# A nanobody interface with the putative HNH nuclease YajD

The starting design was a nanobody that lay against YajD, a putative HNH nuclease from Alphaproteobacteria, using its three CDR loops and one face of its framework. All structures and binding outcomes here were computed, and none was measured.

Target: MRKLCAAPGCEDVAAPGKARCPDHQDDQDRRRAARKAAAQATPHAAAARALYADPRWTAAARRFLERHPLCVDCGELGVVEPATDVDHVVPHKGDRQLFWDRSNWQPLCHRCHSRKTAREVWHAHRG

Starting nanobody: EVQLVESGGGVVQPGGSLRLSCVASRIIVREKSMAWYRQTPGNQRDWLATILTNGKLGYADSVKGRFTVSRDNAKNTVYLQMNSLRPEDTALYYCRDIHSIYWGQGTLVTVSS

Computed backbone of the complex, before any changes:
């Protein structure tokens, strides 16, 4: 039994493993790519990319982690994990002063940092 | 070791206000960037607000305009003033020095009618 495309009014067969026919699946993929490109083109994202591109960042972050070797926000209570990432507690949103302000840095393991970043993006889209 | 004691939680109606306190020992609050977080069962702690060493304030979008972080250096205490409380603000609230791995026990805030 073939599954029909989920798009309203479409009578074409859905692509294998997909909810939509190839044409509507391509359209959805284009919309997703356009949203990602628009998010990456924002002034905040461009400013942030410039800040991380500064060749001093990697060295400064490494020195900070040498002084702060443990994740401060580990996902499991009571777990001690090495820090591998420097996180900006107040999101800098491309602001140079917040980016380089060491009082705004905290040491996180990669898992905790990724989770915090994902939540910040989700909240930014809502507000 | 750093010790943090959160207090001021309780039960409040929607639209109400509470002020949370965080008393620290073994650190000098003025010299640290201090932050507030909250946690609901089964979820990670969410960052809410920070007061940086230079006094600059930062807030999560979900609480901006409703919550205010401050400190009283003489009492070595950080505060979180919470206004216009909503049921989704129900959580266990923590404070922390952002460079420390130590967490307190938290203080429970329940917002219900």
């Amino acid at each position: 039994m073939r599954k029909l495309c989920a798009a309203p009014g479409c009578e074409d067969v859905a692509a294998p493993g997909k909810a939509r026919c190839p044409d509507h699946q391509d359209d959805q993929d284009r919309r997703r790519a356009a949203r990602k490109a628009a998010a990456q083109a924002t002034p905040h994202a461009a400013a942030a990319r410039a800040l991380y591109a500064d060749p001093r960042w990697t060295a400064a972050a490494r020195r900070f982690l040498e002084r702060h070797p443990l994740c401060v926000d580990c996902g499991e209570l009571g777990v001690v994990e090495p820090a591998t990432d420097v996180d900006h507690v107040v999101p800098h949103k491309g602001d140079r002063q917040l980016f380089w302000d060491r009082s705004n840095w905290q040491p996180l393991c990669h898992r905790c940092h990724s989770r915090k970043t994902a939540r910040e993006v989700w909240h930014a889209h809502r507000g | 070791e750093v010790q943090l004691v959160e207090s001021g939680g309780g039960v409040v109606q929607p639209g109400g206000s509470l002020r949370l306190s965080c008393v620290a020992s073994r650190i000098i609050v003025r010299e640290k960037s201090m932050a507030w977080y909250r946690q609901t069962p089964g979820n990670q702690r969410d960052w809410l607000a920070t007061i940086l060493t230079n006094g600059k304030l930062g807030y999560a979008d979900s609480v901006k305009g409703r919550f205010t972080v401050s400190r009283d250096n003489a009492k070595n205490t950080v505060y979180l003033q919470m206004n216009s409380l909503r049921p989704e603000d129900t959580a266990l609230y923590y404070c922390r020095d952002i460079h420390s791995i130590y967490w307190g026990q938290g203080t429970l805030v329940t917002v219900s009618s």

Numbering is sequential along each chain and follows no antibody scheme. The binder's Ser33 (CDR1) and Thr53 (CDR2) hydrogen-bonded to target Ser103, while its Leu52 (CDR2) and Ile98 (CDR3) rested against target Asn104. CDR3 also covered the target's Phe64, Leu70 and Val72. In the framework, Trp47 lay on target Val89, Val90 and Pro91, and Asp46 formed a salt bridge with target Arg119.

Each mutant was made from, and compared with, the best binder so far, called the incumbent.

## The CDR loops around target Ser103 and Asn104

The first mutant combined L52F, I98L and S100Y. Binder Leu52 had touched target Asn104, binder Ile98 had touched target Val89 and Asn104, and binder Ser100 had grazed target Val72. After these swaps, the binder showed a large loss in predicted affinity and could not be placed reliably. Crowding around Asn104 was plausible, but no single swap could be blamed.

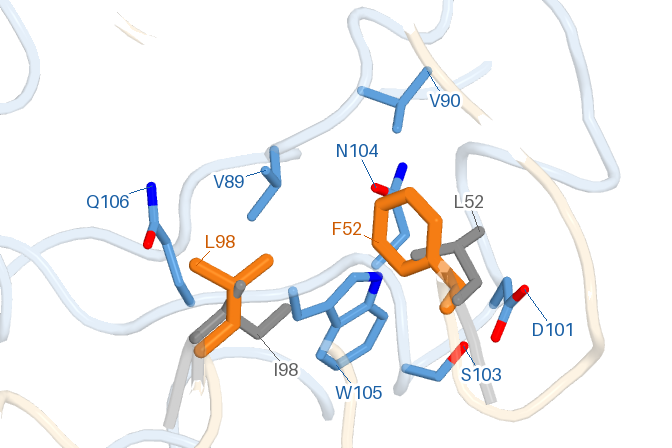
L52F and I98L are overlaid on the incumbent's pose near target Val89 and Asn104, with old side chains gray, new ones orange and target residues blue. Throughout, dashed lines are the polar contacts of just the one model drawn; a bond that most other predictions lack is treated as absent in the text.

The next carried K56M, R96L and S100M. Binder Lys56 had no steady partner and Ser100 scarcely any, whereas Arg96 had leaned on target Val72 and hydrogen-bonded to target Gln106. This variant was predicted to be a much weaker binder. Leucine could not have kept arginine's hydrogen bond, which may have contributed.

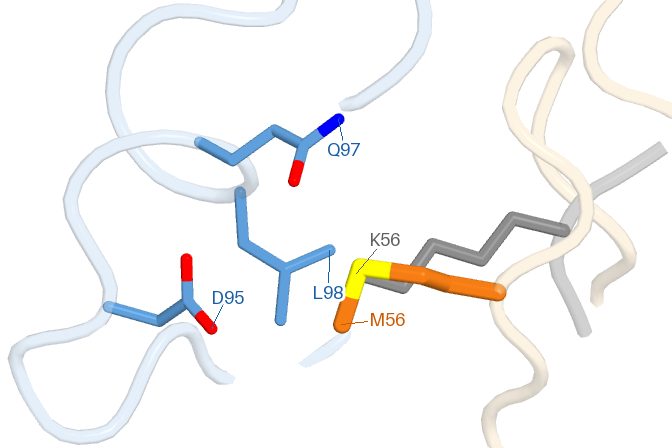
K56M is shown beside target Asp95, Gln97 and Leu98.

S33R alone replaced the serine bonded to the backbone of target Ser103. The computed call was far worse, with no dependable pose. A serine within bonding distance of the opposing backbone probably left too little room for arginine.

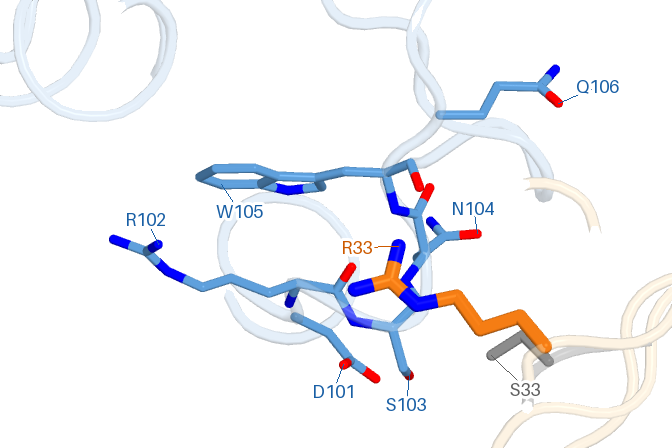
S33R is laid onto the incumbent's pose near target Arg102, Ser103 and Asn104.

L52Y, K56L and I98L changed both binder residues resting on target Asn104, along with the unengaged lysine. Predicted affinity fell steeply. As in the first mutant, a ring at position 52 came with altered branching at 98, and either might have spoiled the fit.

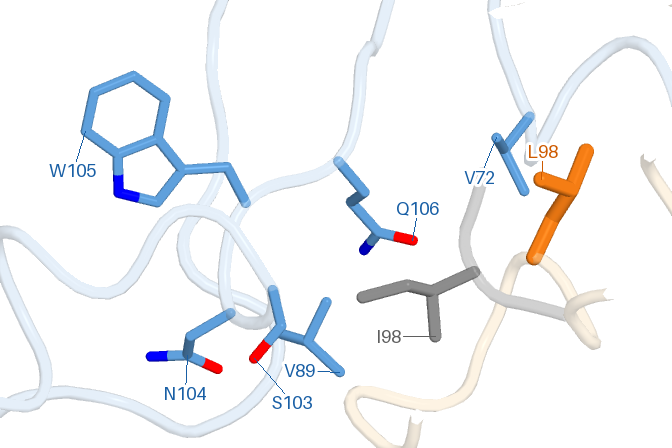
I98L appears among target Val89, Asn104 and Gln106.

## The surface facing target Val89 and Val90

L52F, N54L and I98D altered the same pair, plus binder Asn54, which had hydrogen-bonded to target Asp101. The mutant was modelled as a much weaker binder. Placing a carboxylate against target Val89 and removing a polar partner from Asp101 were both possible costs, inseparable from that of the new ring.

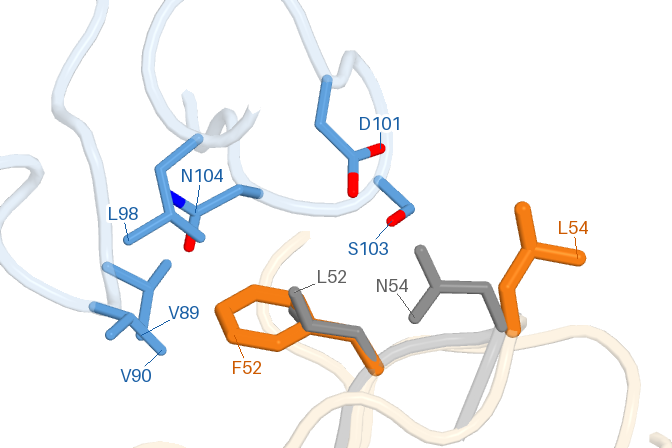
L52F and N54L are superimposed on the incumbent's pose near target Leu98, Asp101 and Asn104.

I98F changed only the isoleucine lying against target Val89 and Asn104. The prediction was far worse, and no reliable complex emerged. Because phenylalanine is also hydrophobic, the site seemed to select for size and shape.

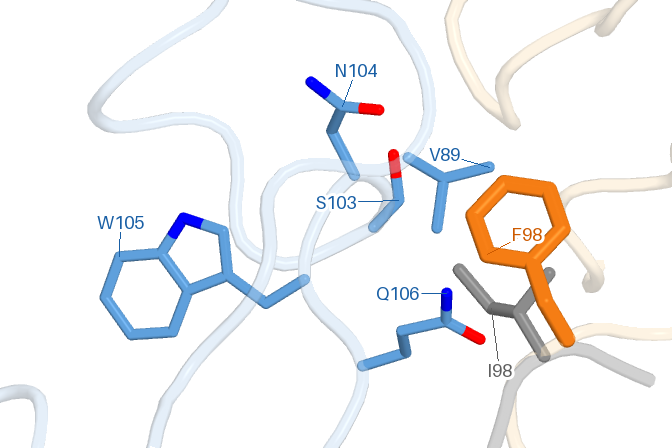
I98F is shown with target Val89, Asn104 and Trp105.

T50L replaced a CDR2 threonine in contact with target Val89 and Val90. After the swap, expected affinity dropped sharply and the pose became uncertain. Leucine suits valines chemically, so its extra length or the missing hydroxyl was the likelier problem. The starting design remained the incumbent.

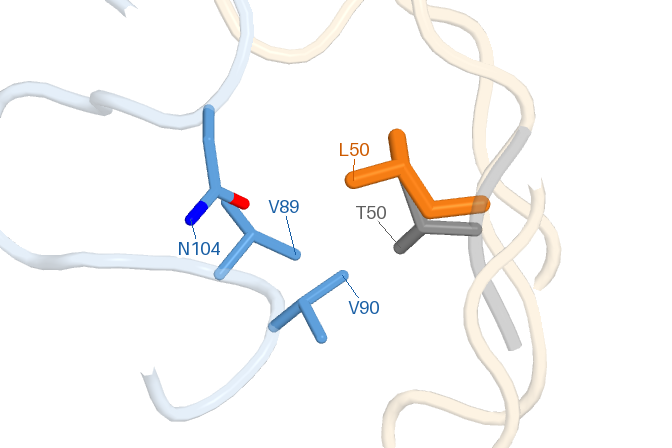
T50L sits beside target Val89, Val90 and Asn104.

## CDR3 and the patch around target Val72

E31D, H99R and I101P came together. Binder Glu31 had no steady contact. Binder His99 had lain against target Phe64 and His68 and bonded to the backbone of target Trp105, while binder Ile101 had covered target Leu70 and Val72. This variant was predicted to bind more strongly and became the incumbent.

The new Asp31 stayed unengaged. Arg99 left target His68, kept the Phe64 and Trp105 contacts, and added a bond to the backbone of target Arg102. Pro101 met target Val72 and Gly75. Elsewhere, binder Asp61 paired with target Lys93, and the backbone of binder Ile98 bonded to target Gln106. Binder Arg96 traded its Gln106 bond for one to the target's Val72 backbone, which binder Trp103 released, and binder Thr50 left target Val89. Longer polar reach at position 99 may have helped, although no swap was isolated.

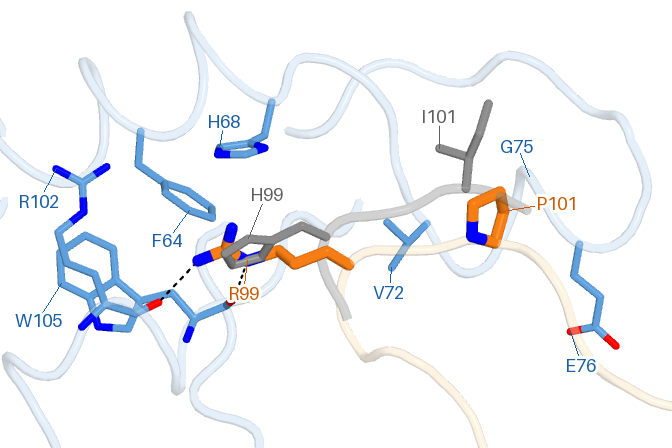
H99R and I101P are shown with target Phe64, Val72, Gly75, Arg102 and Trp105.

S33T, R96A and S100P followed. Binder Ser33 still held the target's Ser103 backbone, Arg96 now bonded to target Val72 and formed a salt bridge with target Asp73, and Ser100 brushed Val72. The computed verdict was far worse. Alanine could make neither of arginine's polar links, though threonine's added methyl or proline's rigidity might also have interfered.

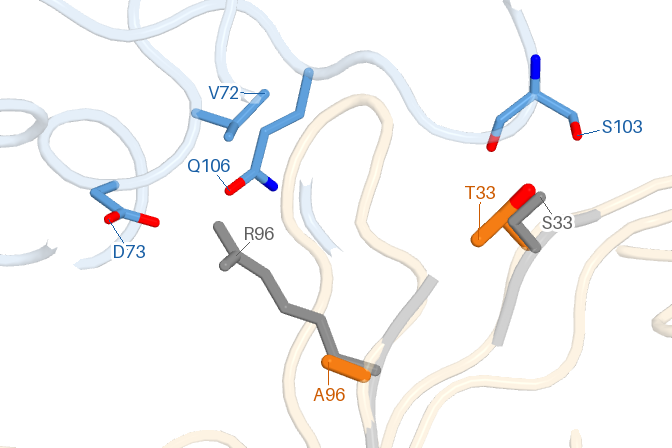
R96A and S33T are overlaid on the incumbent's pose near target Val72, Asp73 and Ser103.

S33H, L52T and P101M changed the binder's contacts with target Ser103, with Asn104, and with Val72 and Gly75, respectively. The binder suffered a large predicted loss of affinity, and its placement was unresolved. Histidine may have crowded position 33, as arginine had seemed to, but it was not tested alone.

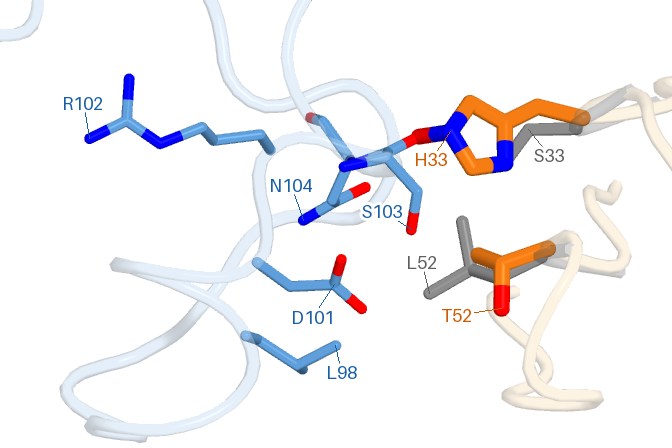
L52T and S33H appear near target Asp101, Ser103 and Asn104.

K56R, R96P and P101A came next. In this incumbent, binder Lys56 paired with target Asp95 and touched target Leu98, while the other two residues both met target Val72. The mutant was expected to be a much weaker binder. K56R preserved the charge, so suspicion fell more on proline, which would remove the Asp73 salt bridge and constrain the base of CDR3.

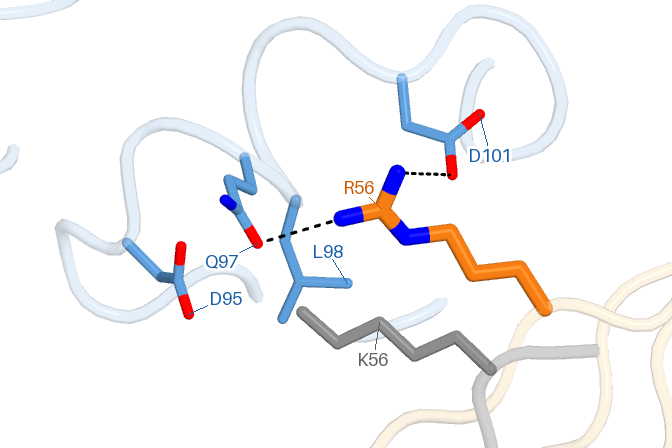
K56R is shown with target Asp95, Leu98 and Asp101.

R96M, I98V and S100L all lay in CDR3. They replaced the arginine linked to target Val72 and Asp73, the isoleucine on target Val89 and Asn104, and the serine skimming Val72. The predicted call was far worse. Lost polar bonds and a less completely filled site at 98 were possible causes, with no trustworthy pose to distinguish them.

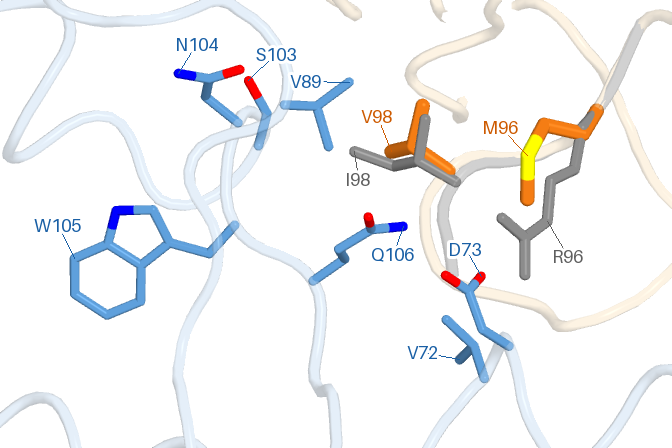
I98V and R96M are laid onto the incumbent's pose near target Val72, Asp73, Val89 and Asn104.

R96H, R99Q and P101I replaced that same arginine, the arginine contacting target Phe64, Arg102 and Trp105, and the proline on target Val72 and Gly75. After these swaps, the binder gained predicted affinity and became the incumbent, with Asp31 carried along.

Binder His96 rested on target Val72, Gln99 kept the Phe64 contact and both backbone bonds, and the restored Ile101 covered target Leu70 and Val72. Framework Arg45 took over the salt bridge to target Asp73. Binder Trp103 left target Glu76 and regained the Val72 backbone, while binder Asn54 lost its bond to target Asp101. Neither CDR3 arginine was therefore indispensable, perhaps because glutamine supplied the hydrogen bonds and the framework supplied the charge.

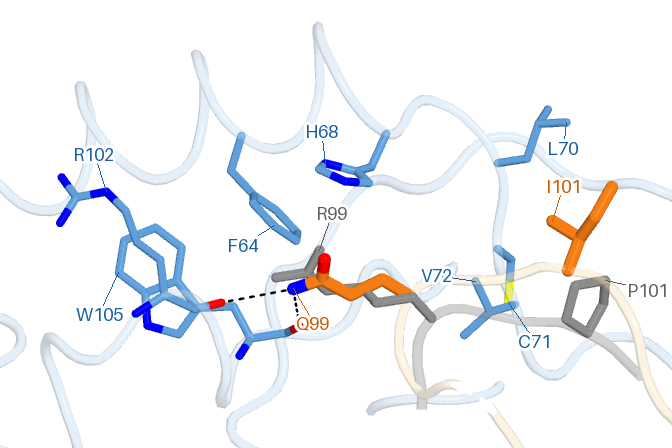
R99Q and P101I are shown with target Phe64, Leu70, Val72, Arg102 and Trp105.

## The CDR1 and CDR2 side of the interface

S33Y replaced the serine still bonded to the target's Ser103 backbone. This variant was modelled as a much weaker binder, with no settled pose. Arginine and tyrosine had now each failed alone, suggesting that their shared bulk mattered more than their differing chemistry.

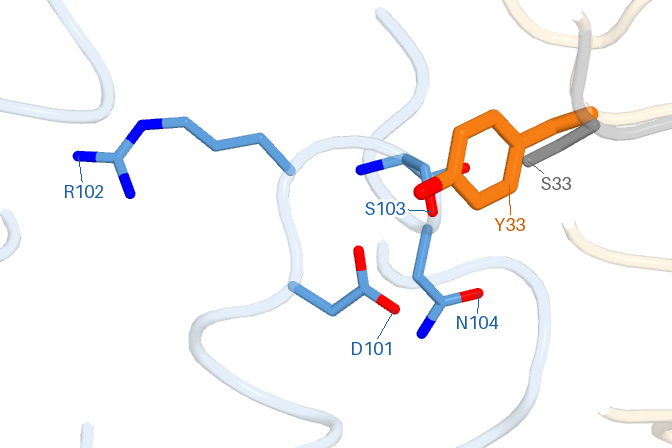
S33Y is superimposed on the incumbent's pose beside target Arg102, Ser103 and Asn104.

L52M exchanged the leucine on target Asn104 for a longer, unbranched chain. The computed call was worse, though less severely so. Methionine kept that contact and reached target Leu98, and binder Asn54 regained target Asp101, but binder Thr53 lost its hydrogen bond to target Ser103. The added contacts apparently did not repay the disturbance to the loop.

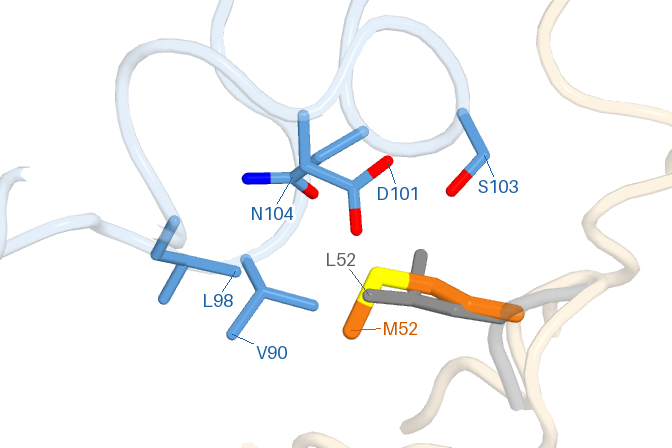
L52M appears with target Leu98, Asp101, Ser103 and Asn104.

S33D, L52F and G58P changed the partners of target Ser103 and Asn104, plus a glycine that just reached target Val90. Predicted affinity fell far below the incumbent's. Charged aspartate cannot donate a side-chain hydrogen bond as serine can, but the ring or the stiffened backbone could equally have been responsible.

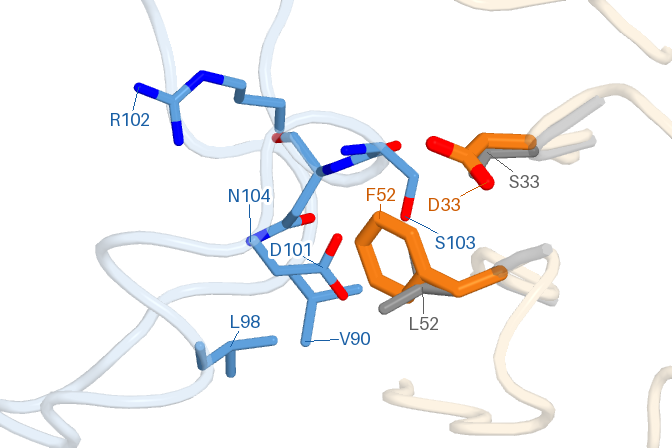
L52F and S33D are overlaid on the incumbent's pose near target Leu98, Ser103 and Asn104.

G58Y changed only that glycine beside target Val90. The mutant was predicted to be a stronger binder and became the incumbent. Tyr58 lay against target Val90 and Leu98, probably filling vacant space over a hydrophobic surface. Binder Trp103 returned to target Glu76, and binder Lys64 no longer sat near the like-charged target Lys93. In exchange, binder Trp47 left target Val89, and binder Ile98 lost its backbone bond to target Gln106.

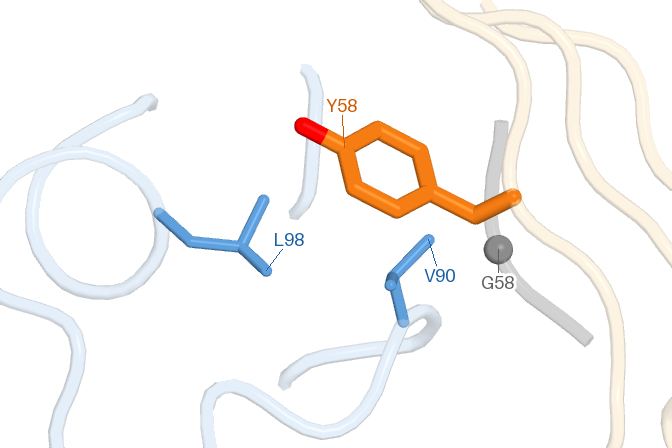
G58Y is shown with target Val90 and Leu98.

## The whole interface

This last incumbent was the best design overall. It carried E31D, G58Y, R96H and H99Q, had a confidently modelled interface, and was predicted to bind far better than the start.

Final nanobody: EVQLVESGGGVVQPGGSLRLSCVASRIIVRDKSMAWYRQTPGNQRDWLATILTNGKLYYADSVKGRFTVSRDNAKNTVYLQMNSLRPEDTALYYCHDIQSIYWGQGTLVTVSS

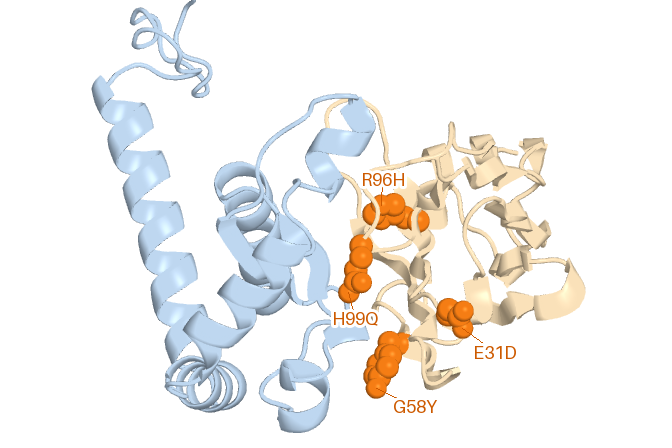
The final complex is shown with the target pale blue, the binder pale orange and the side chains that differ from the start as orange spheres.

The predictions favored a closely fitted centre on the binder: a small hydroxyl side chain at Ser33 for the target's Ser103 backbone, Thr50 against target Val90, and aliphatic Leu52 and Ile98 around target Asn104. Around that centre, they favored an aromatic ring at 58 over target Val90 and Leu98 and, in combination, a long hydrogen-bond donor at 99 with His96 and Ile101 on target Val72. The framework contributed Trp47 and Trp103 for packing, Arg45 for the target's acidic Asp73 and Glu76, and Asp46 for target Arg119.

The predictions argued against larger or longer side chains at binder positions 33, 50, 52 and 98. Nonpolar replacements at 96 and changes to Ser100 also fared badly, though only in company with other swaps. The one place where added bulk was shown to help predicted binding by itself was position 58, where a glycine had faced hydrophobic target surface.